# Design review: a nanobody against a HicB family protein

## The target and its site

The target was a HicB family protein from Desulfovibrionaceae, possibly one domain of a longer chain. HicB proteins typically act as the antitoxin in HicAB toxin–antitoxin pairs.

Target sequence: MKYMALLNKEKHGFGVSFPDFPDCTTFGADEEEAVDMAHEALAMFVELQLESGMDLPEPMSKQDVLDLPGTGDKKIFGVEVSDDGTDFEAVELTLHRYLLERIEQYADKYGVAPADFLAVAAREAMRKDVFKE

The binder was a nanobody, numbered sequentially along the chain shown.

Starting binder: QVQLQESGGGLVQAGGSLRLSCAASGSVDSIYYTGWYRQAPGKQRELVAVISVDARVMADSVKGRFTISRDNAKNTVYLQMDSLRPEDTAVYYCNADGLRDGKDRYWGQGTQVTVSS

In silico complex, binder last:
Amino acid sequence: MKYMALLNKEKHGFGVSFPDFPDCTTFGADEEEAVDMAHEALAMFVELQLESGMDLPEPMSKQDVLDLPGTGDKKIFGVEVSDDGTDFEAVELTLHRYLLERIEQYADKYGVAPADFLAVAAREAMRKDVFKE
Amino acid sequence: QVQLQESGGGLVQAGGSLRLSCAASGSVDSIYYTGWYRQAPGKQRELVAVISVDARVMADSVKGRFTISRDNAKNTVYLQMDSLRPEDTAVYYCNADGLRDGKDRYWGQGTQVTVSS
Repeated sequence: MKYMALLNKEKHGFGVSFPDFPDCTTFGADEEEAVDMAHEALAMFVELQLESGMDLPEPMSKQDVLDLPGTGDKKIFGVEVSDDGTDFEAVELTLHRYLLERIEQYADKYGVAPADFLAVAAREAMRKDVFKE
Repeated sequence: QVQLQESGGGLVQAGGSLRLSCAASGSVDSIYYTGWYRQAPGKQRELVAVISVDARVMADSVKGRFTISRDNAKNTVYLQMDSLRPEDTAVYYCNADGLRDGKDRYWGQGTQVTVSS
């Protein structure tokens, strides 16, 4: 399912809201981070809604959102989310054992799962465009 | 199993601030999301905020006034509550969601927040 998100400039970054989910807002320090957080936040919120036995609303169209009051100064974009809570996929990775050990030790030191550390690290690497010449 | 311990509630005047803490212990590596819910008398429990490793959701009613954060080394999630209003009066519950399919949901016992006018 695809829900519209609204992006707006705030004092300390960019806010994101979802017209179909008034209780779901998020933010990022810049526009790219705010869009990344919108995907993660909506997936998390939808999972919580379904776990609570609540139905998901029928998505508003882009035009329905544009017709809402107070949207004229905001950017609009679509966010995909699964309607059955299957937004996570398991993947198998082959890593050098010493790198894996370092990943596990670092994650354990900071009380995070290795998969969560890898997700943060990947987002940072992409934001910095680490392979750019 | 995960145990959650809330702290930081109390009585405060409107416009004041409080900081709630939720310390997790036990099988904490199983936690994907940690959040705050609140329940006012005669009302249903409602989501206030939830946090993953780096993503946050805030209810619109508290956006700009409340901030959720985490200290991973202490396995502790914080709710900083600023510009408090009488309608924020409720019991605040910490919740941790351990598995993607929701089988391991944990709740704290709650902490009372009372905002006087």

Every structure and every outcome below was computed, by comparing how a prediction model rated each interface; nothing was measured.

The site centred on a target helix carrying Glu40, Ala41, Met44, Glu47, Leu48 and Glu51. Beside it lay a strand with Thr25 and Phe27, and a second helical patch with Asp116 and Arg123. In the starting model, the binder's CDR2 did most of the work. Val57 sat against Cys24, Ala41 and Met44, Met58 paired backbone to backbone with Thr25, and Asp54 formed a salt bridge with Arg123. Tyr33 in CDR1 reached Met44 and Glu47, while Asp97 in CDR3 lay near Glu51, a like charge.

## The CDR2 face and the ends of CDR3

Binding strength for the D29N + R100V mutant seemed lower than the parent's, by prediction. In CDR1, Asn29 kept only slight contact around Ala113, much as Asp29 had. In CDR3, Arg100 had lain close to the target's Glu47 and Glu51, and Val100 reached nothing steadily. Loss of a positive charge near two acids may have contributed. The parent stayed as it was.

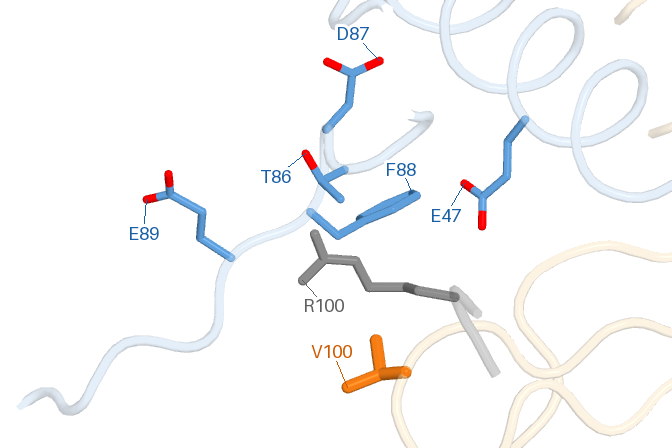
R100V beside target residues Glu47 and Phe88, with the old side chain gray, the new one orange and the target blue. These views use one predicted model apiece and draw its polar contacts as dashes; a bond that most other predictions lack is treated as absent in the text.

The S52M + R105N mutant's engagement with the target was predicted to fade severely. Ser52 in CDR2 had made slight contact with Met44, and Arg105 in CDR3 had lain near Glu51 and Ser52 of the target. The model could not place the mutant reliably, so its new contacts are unknown. Met52 is much bulkier than serine and may have been hard to fit. Neither replacement was kept.

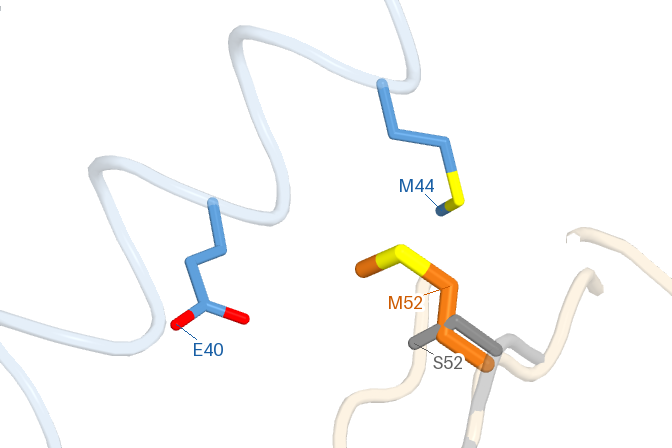
S52M near target residues Glu40 and Met44.

The mutant carrying A55M + M58L was predicted to underperform the parent by a wide margin. Both positions are in CDR2: Ala55 rested on Glu40, and Met58 held Thr25 through backbone hydrogen bonds. No dependable arrangement emerged for the mutant. The added bulk of Met55 possibly crowded the helix, though Leu58 could share the blame. The parent was retained.

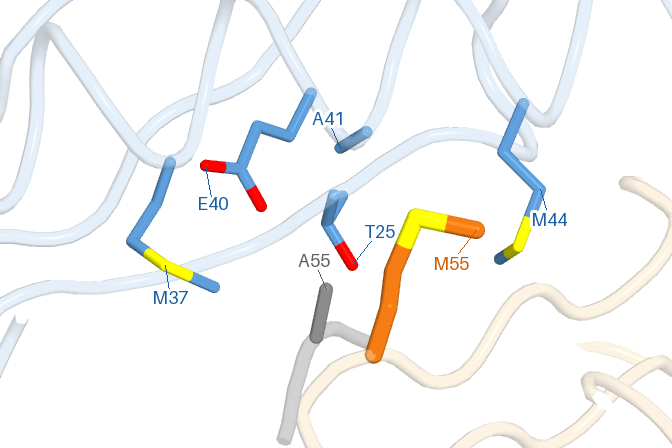
A55M near target residues Glu40, Ala41 and Met44.

For V57M + R105Y, the predicted affinity flag read down, and far down. Val57 had filled a small greasy patch formed by Cys24, Ala41 and Met44, while Arg105 had only skirted Glu51 and Ser52. The mutant's pose was again unreliable. Methionine is longer than valine and may not have suited that patch. The design went forward without either change.

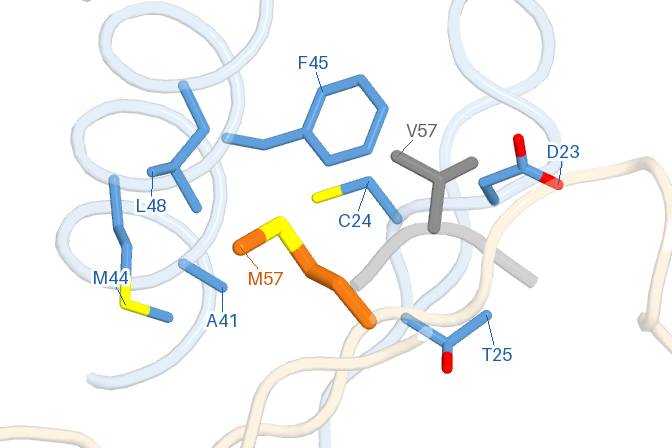
V57M against target residues Cys24, Ala41 and Met44.

## The Arg123 edge and the Glu47–Glu51 helix

Binding strength for the D54T + D97Y mutant seemed higher than the parent's, by prediction. Asp54 gave up its salt bridge with Arg123; Thr54 instead hydrogen-bonded to Glu40, touched Ala119 and met Arg123 through its backbone. In CDR3, Tyr97 hydrogen-bonded to Glu47 and lay against Glu47 and Glu51. The binder's Lys63 lost its salt bridge with Glu10. Removing a negative charge from beside Glu51 plausibly helped, but the two replacements were not separated. Both were carried into the new parent.

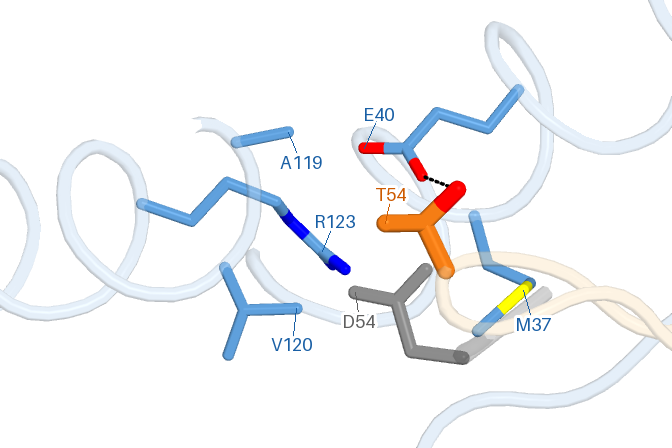
D54T near target residues Glu40, Ala119 and Arg123.

The D29M + Y33H + Y97W mutant's engagement with the target was predicted to fade severely. The parent's Asp29 touched Val112, Tyr33 covered Met44 and Leu48, and Tyr97 bonded to Glu47. None of the replacements could be placed with confidence. Trp97 is larger and lacks tyrosine's hydroxyl, which may have mattered, although three changes came at once. The parent did not change.

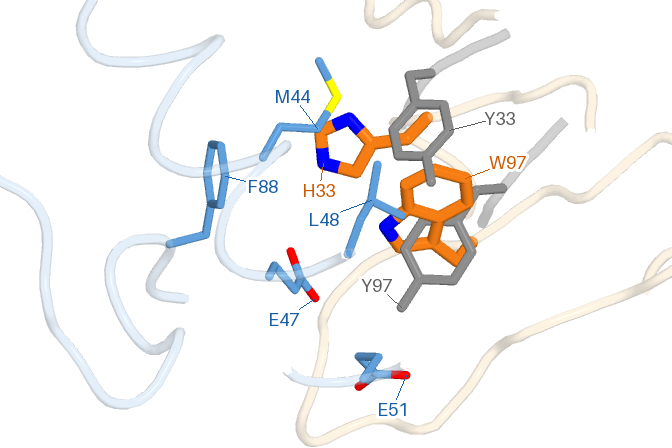
Y97W and Y33H near target residues Met44, Glu47 and Glu51.

The mutant carrying V53I + R105G was predicted to underperform the parent by a wide margin. In CDR2, Ile53 kept Val53's contact with Asp116 and added Val112. Gly105 lost Arg105's slight contact with Glu51 and Ser52. Elsewhere, CDR1 contacts from Val28, Asp29 and Tyr32 to Gly111, Val112 and Met44 disappeared. Loss of arginine's positive charge near Glu51 may have weighed in, but the small local changes do not fully explain so large a drop. Neither change was adopted.

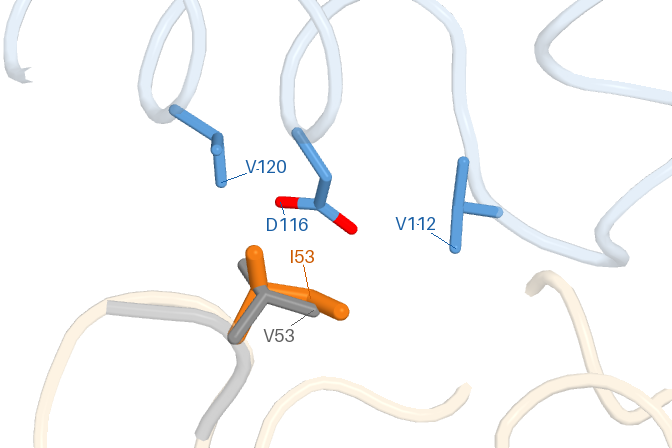
V53I near target residues Val112, Asp116 and Val120.

## CDR1 over Met44 and Glu47

For Y32R + A59S, the predicted affinity flag read up. Tyr32 in CDR1 had rested on Met44, Glu47 and Phe88; Arg32 exchanged that for a salt bridge with Glu47. In CDR2, Ser59 hydrogen-bonded to Asp23, which Ala59 had only grazed. Tyr33 also gained a hydrogen bond to Glu47. The likely gain came from pairing new polar groups with target acids, with no way to rank the two. Arg32 and Ser59 joined the parent.

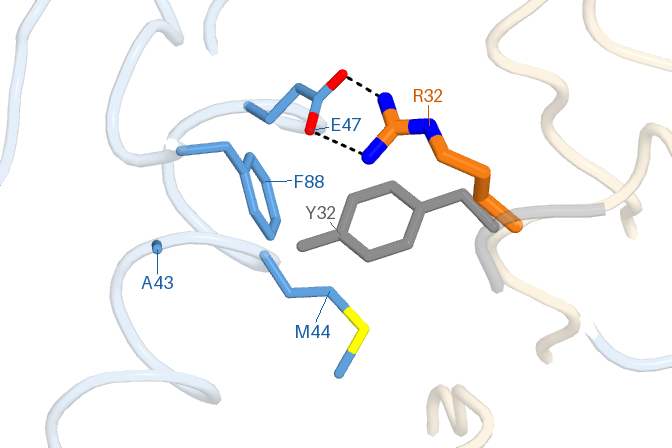
Y32R near target residues Met44, Glu47 and Phe88.

Binding strength for the R32K + Y33R + V57D mutant seemed far lower than the parent's, by prediction. Arg32 had paired with Glu47, Tyr33 had covered Met44 and Leu48, and Val57 had filled the patch at Cys24, Ala41 and Met44. The mutant's own contacts could not be read reliably. Placing charges at 33 and 57, against largely greasy surfaces, was probably costly. The parent was left alone.

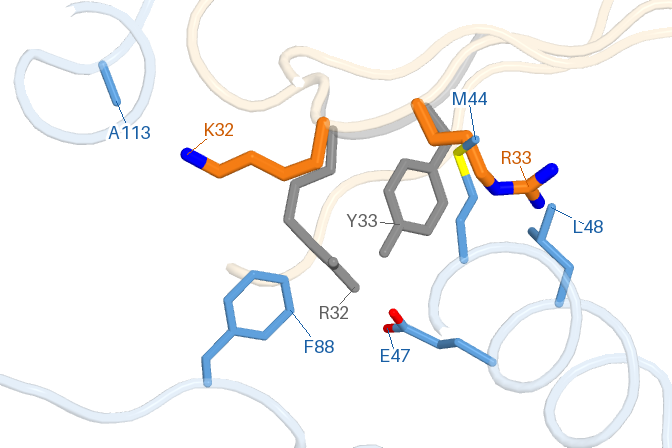
Y33R and R32K, laid onto the earlier design's pose, near target residues Met44, Glu47 and Leu48.

The S52A + V57N mutant's engagement with the target was predicted to fade severely. Ala52 kept the same slight contact with Met44 as Ser52. Asn57 still met Cys24 but lost Ala41 and Met44, and Thr54 lost its hydrogen bond to Glu40. A polar side chain was probably a poor match for the greasy patch, although S52A cannot be cleared. Neither was kept.

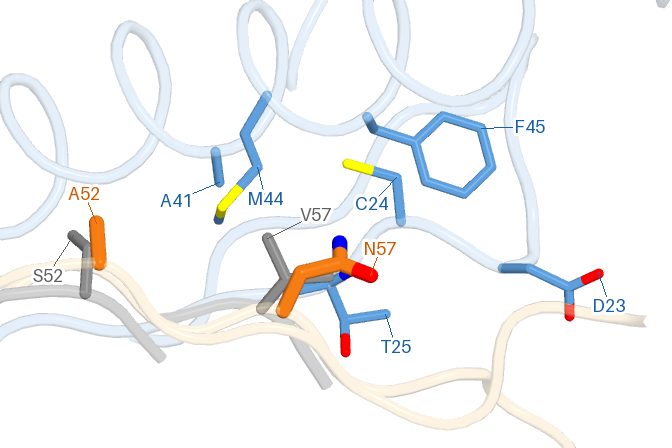
V57N and S52A near target residues Cys24, Ala41 and Met44.

The mutant carrying S52K + M58K was predicted to underperform the parent by a wide margin. Ser52 had grazed Met44, and Met58 had used its backbone to hold Thr25. The model gave no trustworthy placement for either lysine, so the contacts do not explain the loss. The parent kept serine and methionine.

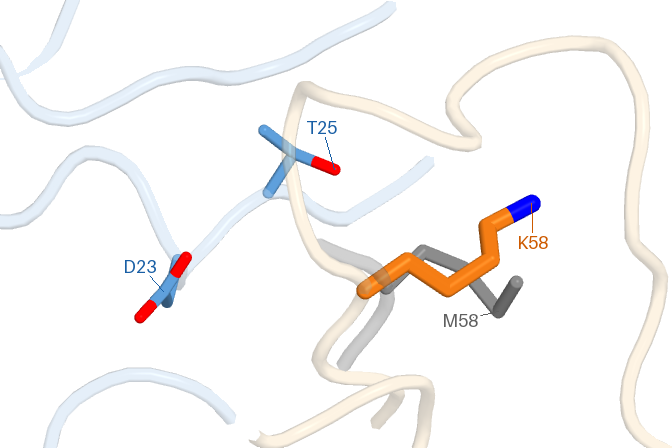
M58K, laid onto the earlier design's pose, near target residues Asp23 and Thr25.

## The Glu47 contacts and the Asp116 edge

For R32F + Y97F, the predicted affinity flag read down, and far down. Phe32 lost the salt bridge with Glu47 and rested on Phe88 instead. Phe97 kept contact with Glu47 but lost the hydrogen bond, along with contacts to Leu48 and Glu51. Ser59's bond to Asp23 also vanished. Both replacements removed polar partners for Glu47, a probable cause. The parent retained Arg32 and Tyr97.

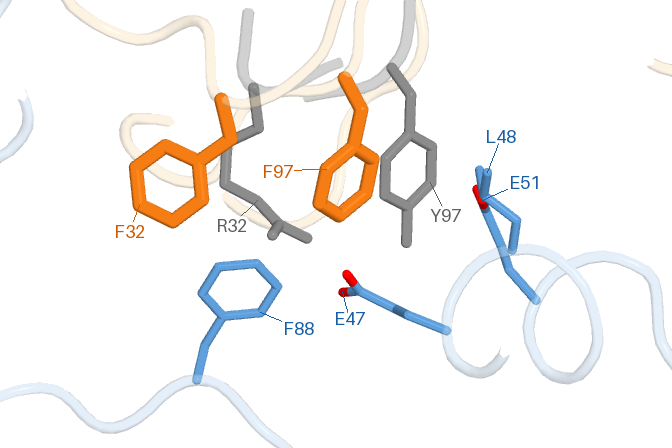
Y97F and R32F near target residues Glu47, Leu48 and Glu51.

Binding strength for the R32A + S52T + T54I mutant seemed far lower than the parent's, by prediction. Arg32 had paired with Glu47, and Thr54 had bonded to Glu40 and, through its backbone, to Arg123. No reliable pose showed what replaced these. Ala32 cannot carry the charge that met Glu47, a likely part of the loss. All three replacements were dropped.

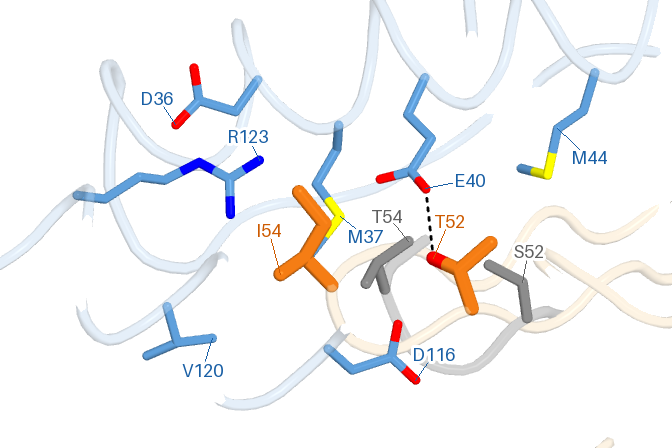
T54I and S52T near target residues Glu40, Met44 and Arg123.

The S52A + V53S mutant's engagement with the target was predicted to fade severely. Ala52 settled more firmly on Met44. Ser53 gained a hydrogen bond to Asp116 but lost Val112, while Thr54's backbone bond to Arg123 and Arg105's bond to the backbone of Leu48 disappeared. Serine's smaller, more polar side chain may have suited Val112 poorly. The parent was unchanged.

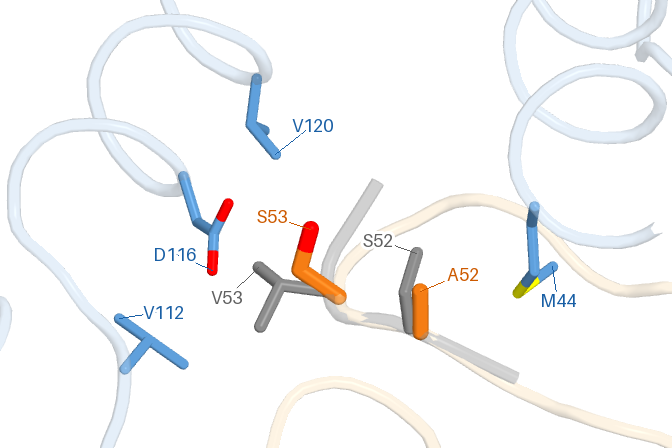
V53S and S52A near target residues Met44, Val112 and Asp116.

## Position 33 and its neighbours

The mutant carrying Y33I + T34M + L99E was predicted to outperform the parent. In CDR1, Ile33 kept Met44 and Leu48 but gave up Tyr33's contact and hydrogen bond with Glu47. Position 34 touched no target residue before or after, and Glu99 in CDR3 lost Leu99's slight contact with Glu47. Elsewhere, Arg105 gained a salt bridge with Glu51, and Arg56 gained contact with Phe27. That new pairing of opposite charges may account for some of the gain; which replacement produced it is unclear. All three entered the parent.

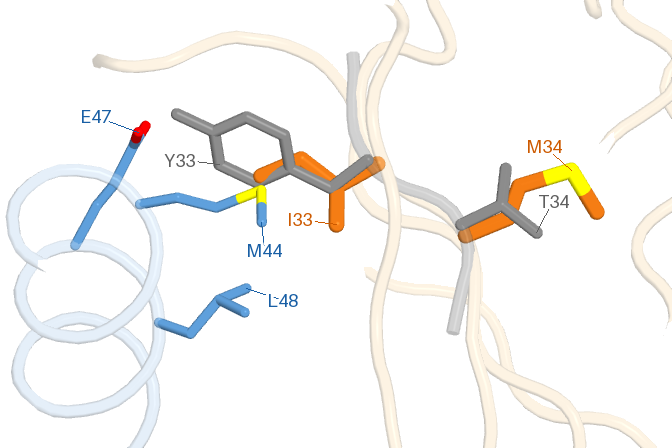
Y33I and T34M near target residues Met44, Glu47 and Leu48.

For I33T + A55S, the predicted affinity flag read down. Thr33 kept Met44 but lost Leu48. Ser55 stayed on Glu40 and added a side-chain hydrogen bond to the backbone of Ala41, while Arg105 lost some contact with Glu51. Threonine's more polar side chain was probably a weaker match for Leu48. The parent held its place.

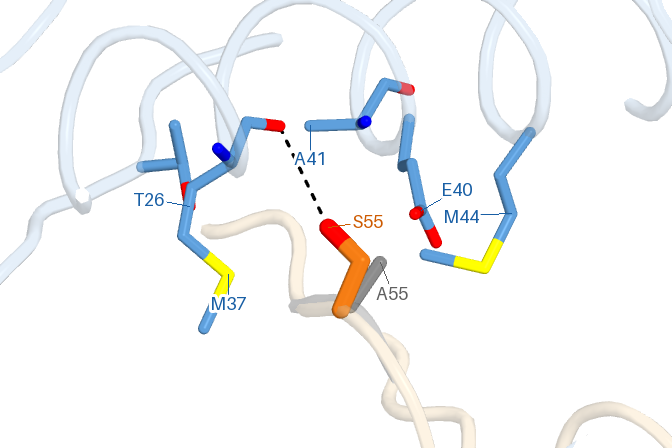
A55S near target residues Glu40, Ala41 and Met44.

## The final interface

The best design was therefore the parent carrying Y32R + Y33I + T34M + D54T + A59S + D97Y + L99E, predicted to bind far better than the starting binder.

Final binder: QVQLQESGGGLVQAGGSLRLSCAASGSVDSIRIMGWYRQAPGKQRELVAVISVTARVMSDSVKGRFTISRDNAKNTVYLQMDSLRPEDTAVYYCNAYGERDGKDRYWGQGTQVTVSS

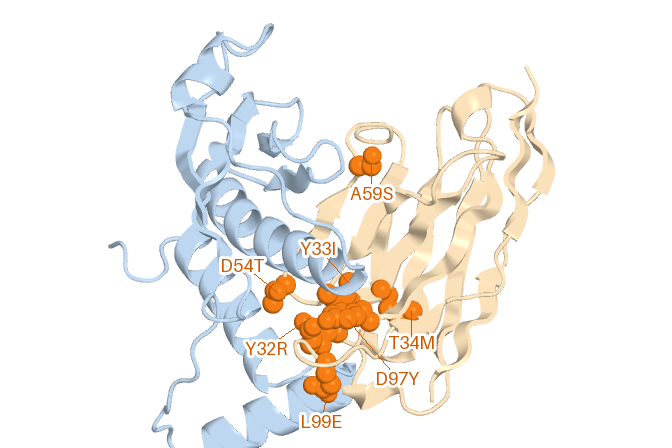
The whole final complex, with the target pale blue, the binder pale orange and the side chains changed from the start as orange spheres.

## What this target wants from a binder

No replacement was tested alone, so these lessons are what the predictions favor, not proven rules.

Glu47 and Glu51 favored positive or hydrogen-bonding partners. Arg32 and Tyr97 served Glu47, and Arg105 served Glu51. Mutants with Lys, Phe or Ala at 32, Phe or Trp at 97, or Asn, Tyr or Gly at 105 all fell far behind.

Met44 and Leu48 favored a greasy side chain at 33. Isoleucine arrived with a gain; threonine accompanied a loss, and histidine and arginine accompanied large ones. Position 57 favored compact, greasy valine against Cys24, Ala41 and Met44: Met, Asn and Asp each came with a large loss.

Along the rest of CDR2, small residues are the safer choice at 52 and 55, since every mutant changing them fared worse. Val53 suited Val112 and Asp116 better than Ile or Ser appeared to. Thr54 worked between Glu40 and Arg123, and Ser59 beside Asp23. Met58 is best left alone, as it holds Thr25 through its backbone and both mutants altering it fell sharply.

The main things to avoid are charge or bulk in the patch around Val57, and loss of the polar partners facing Glu47 and Glu51.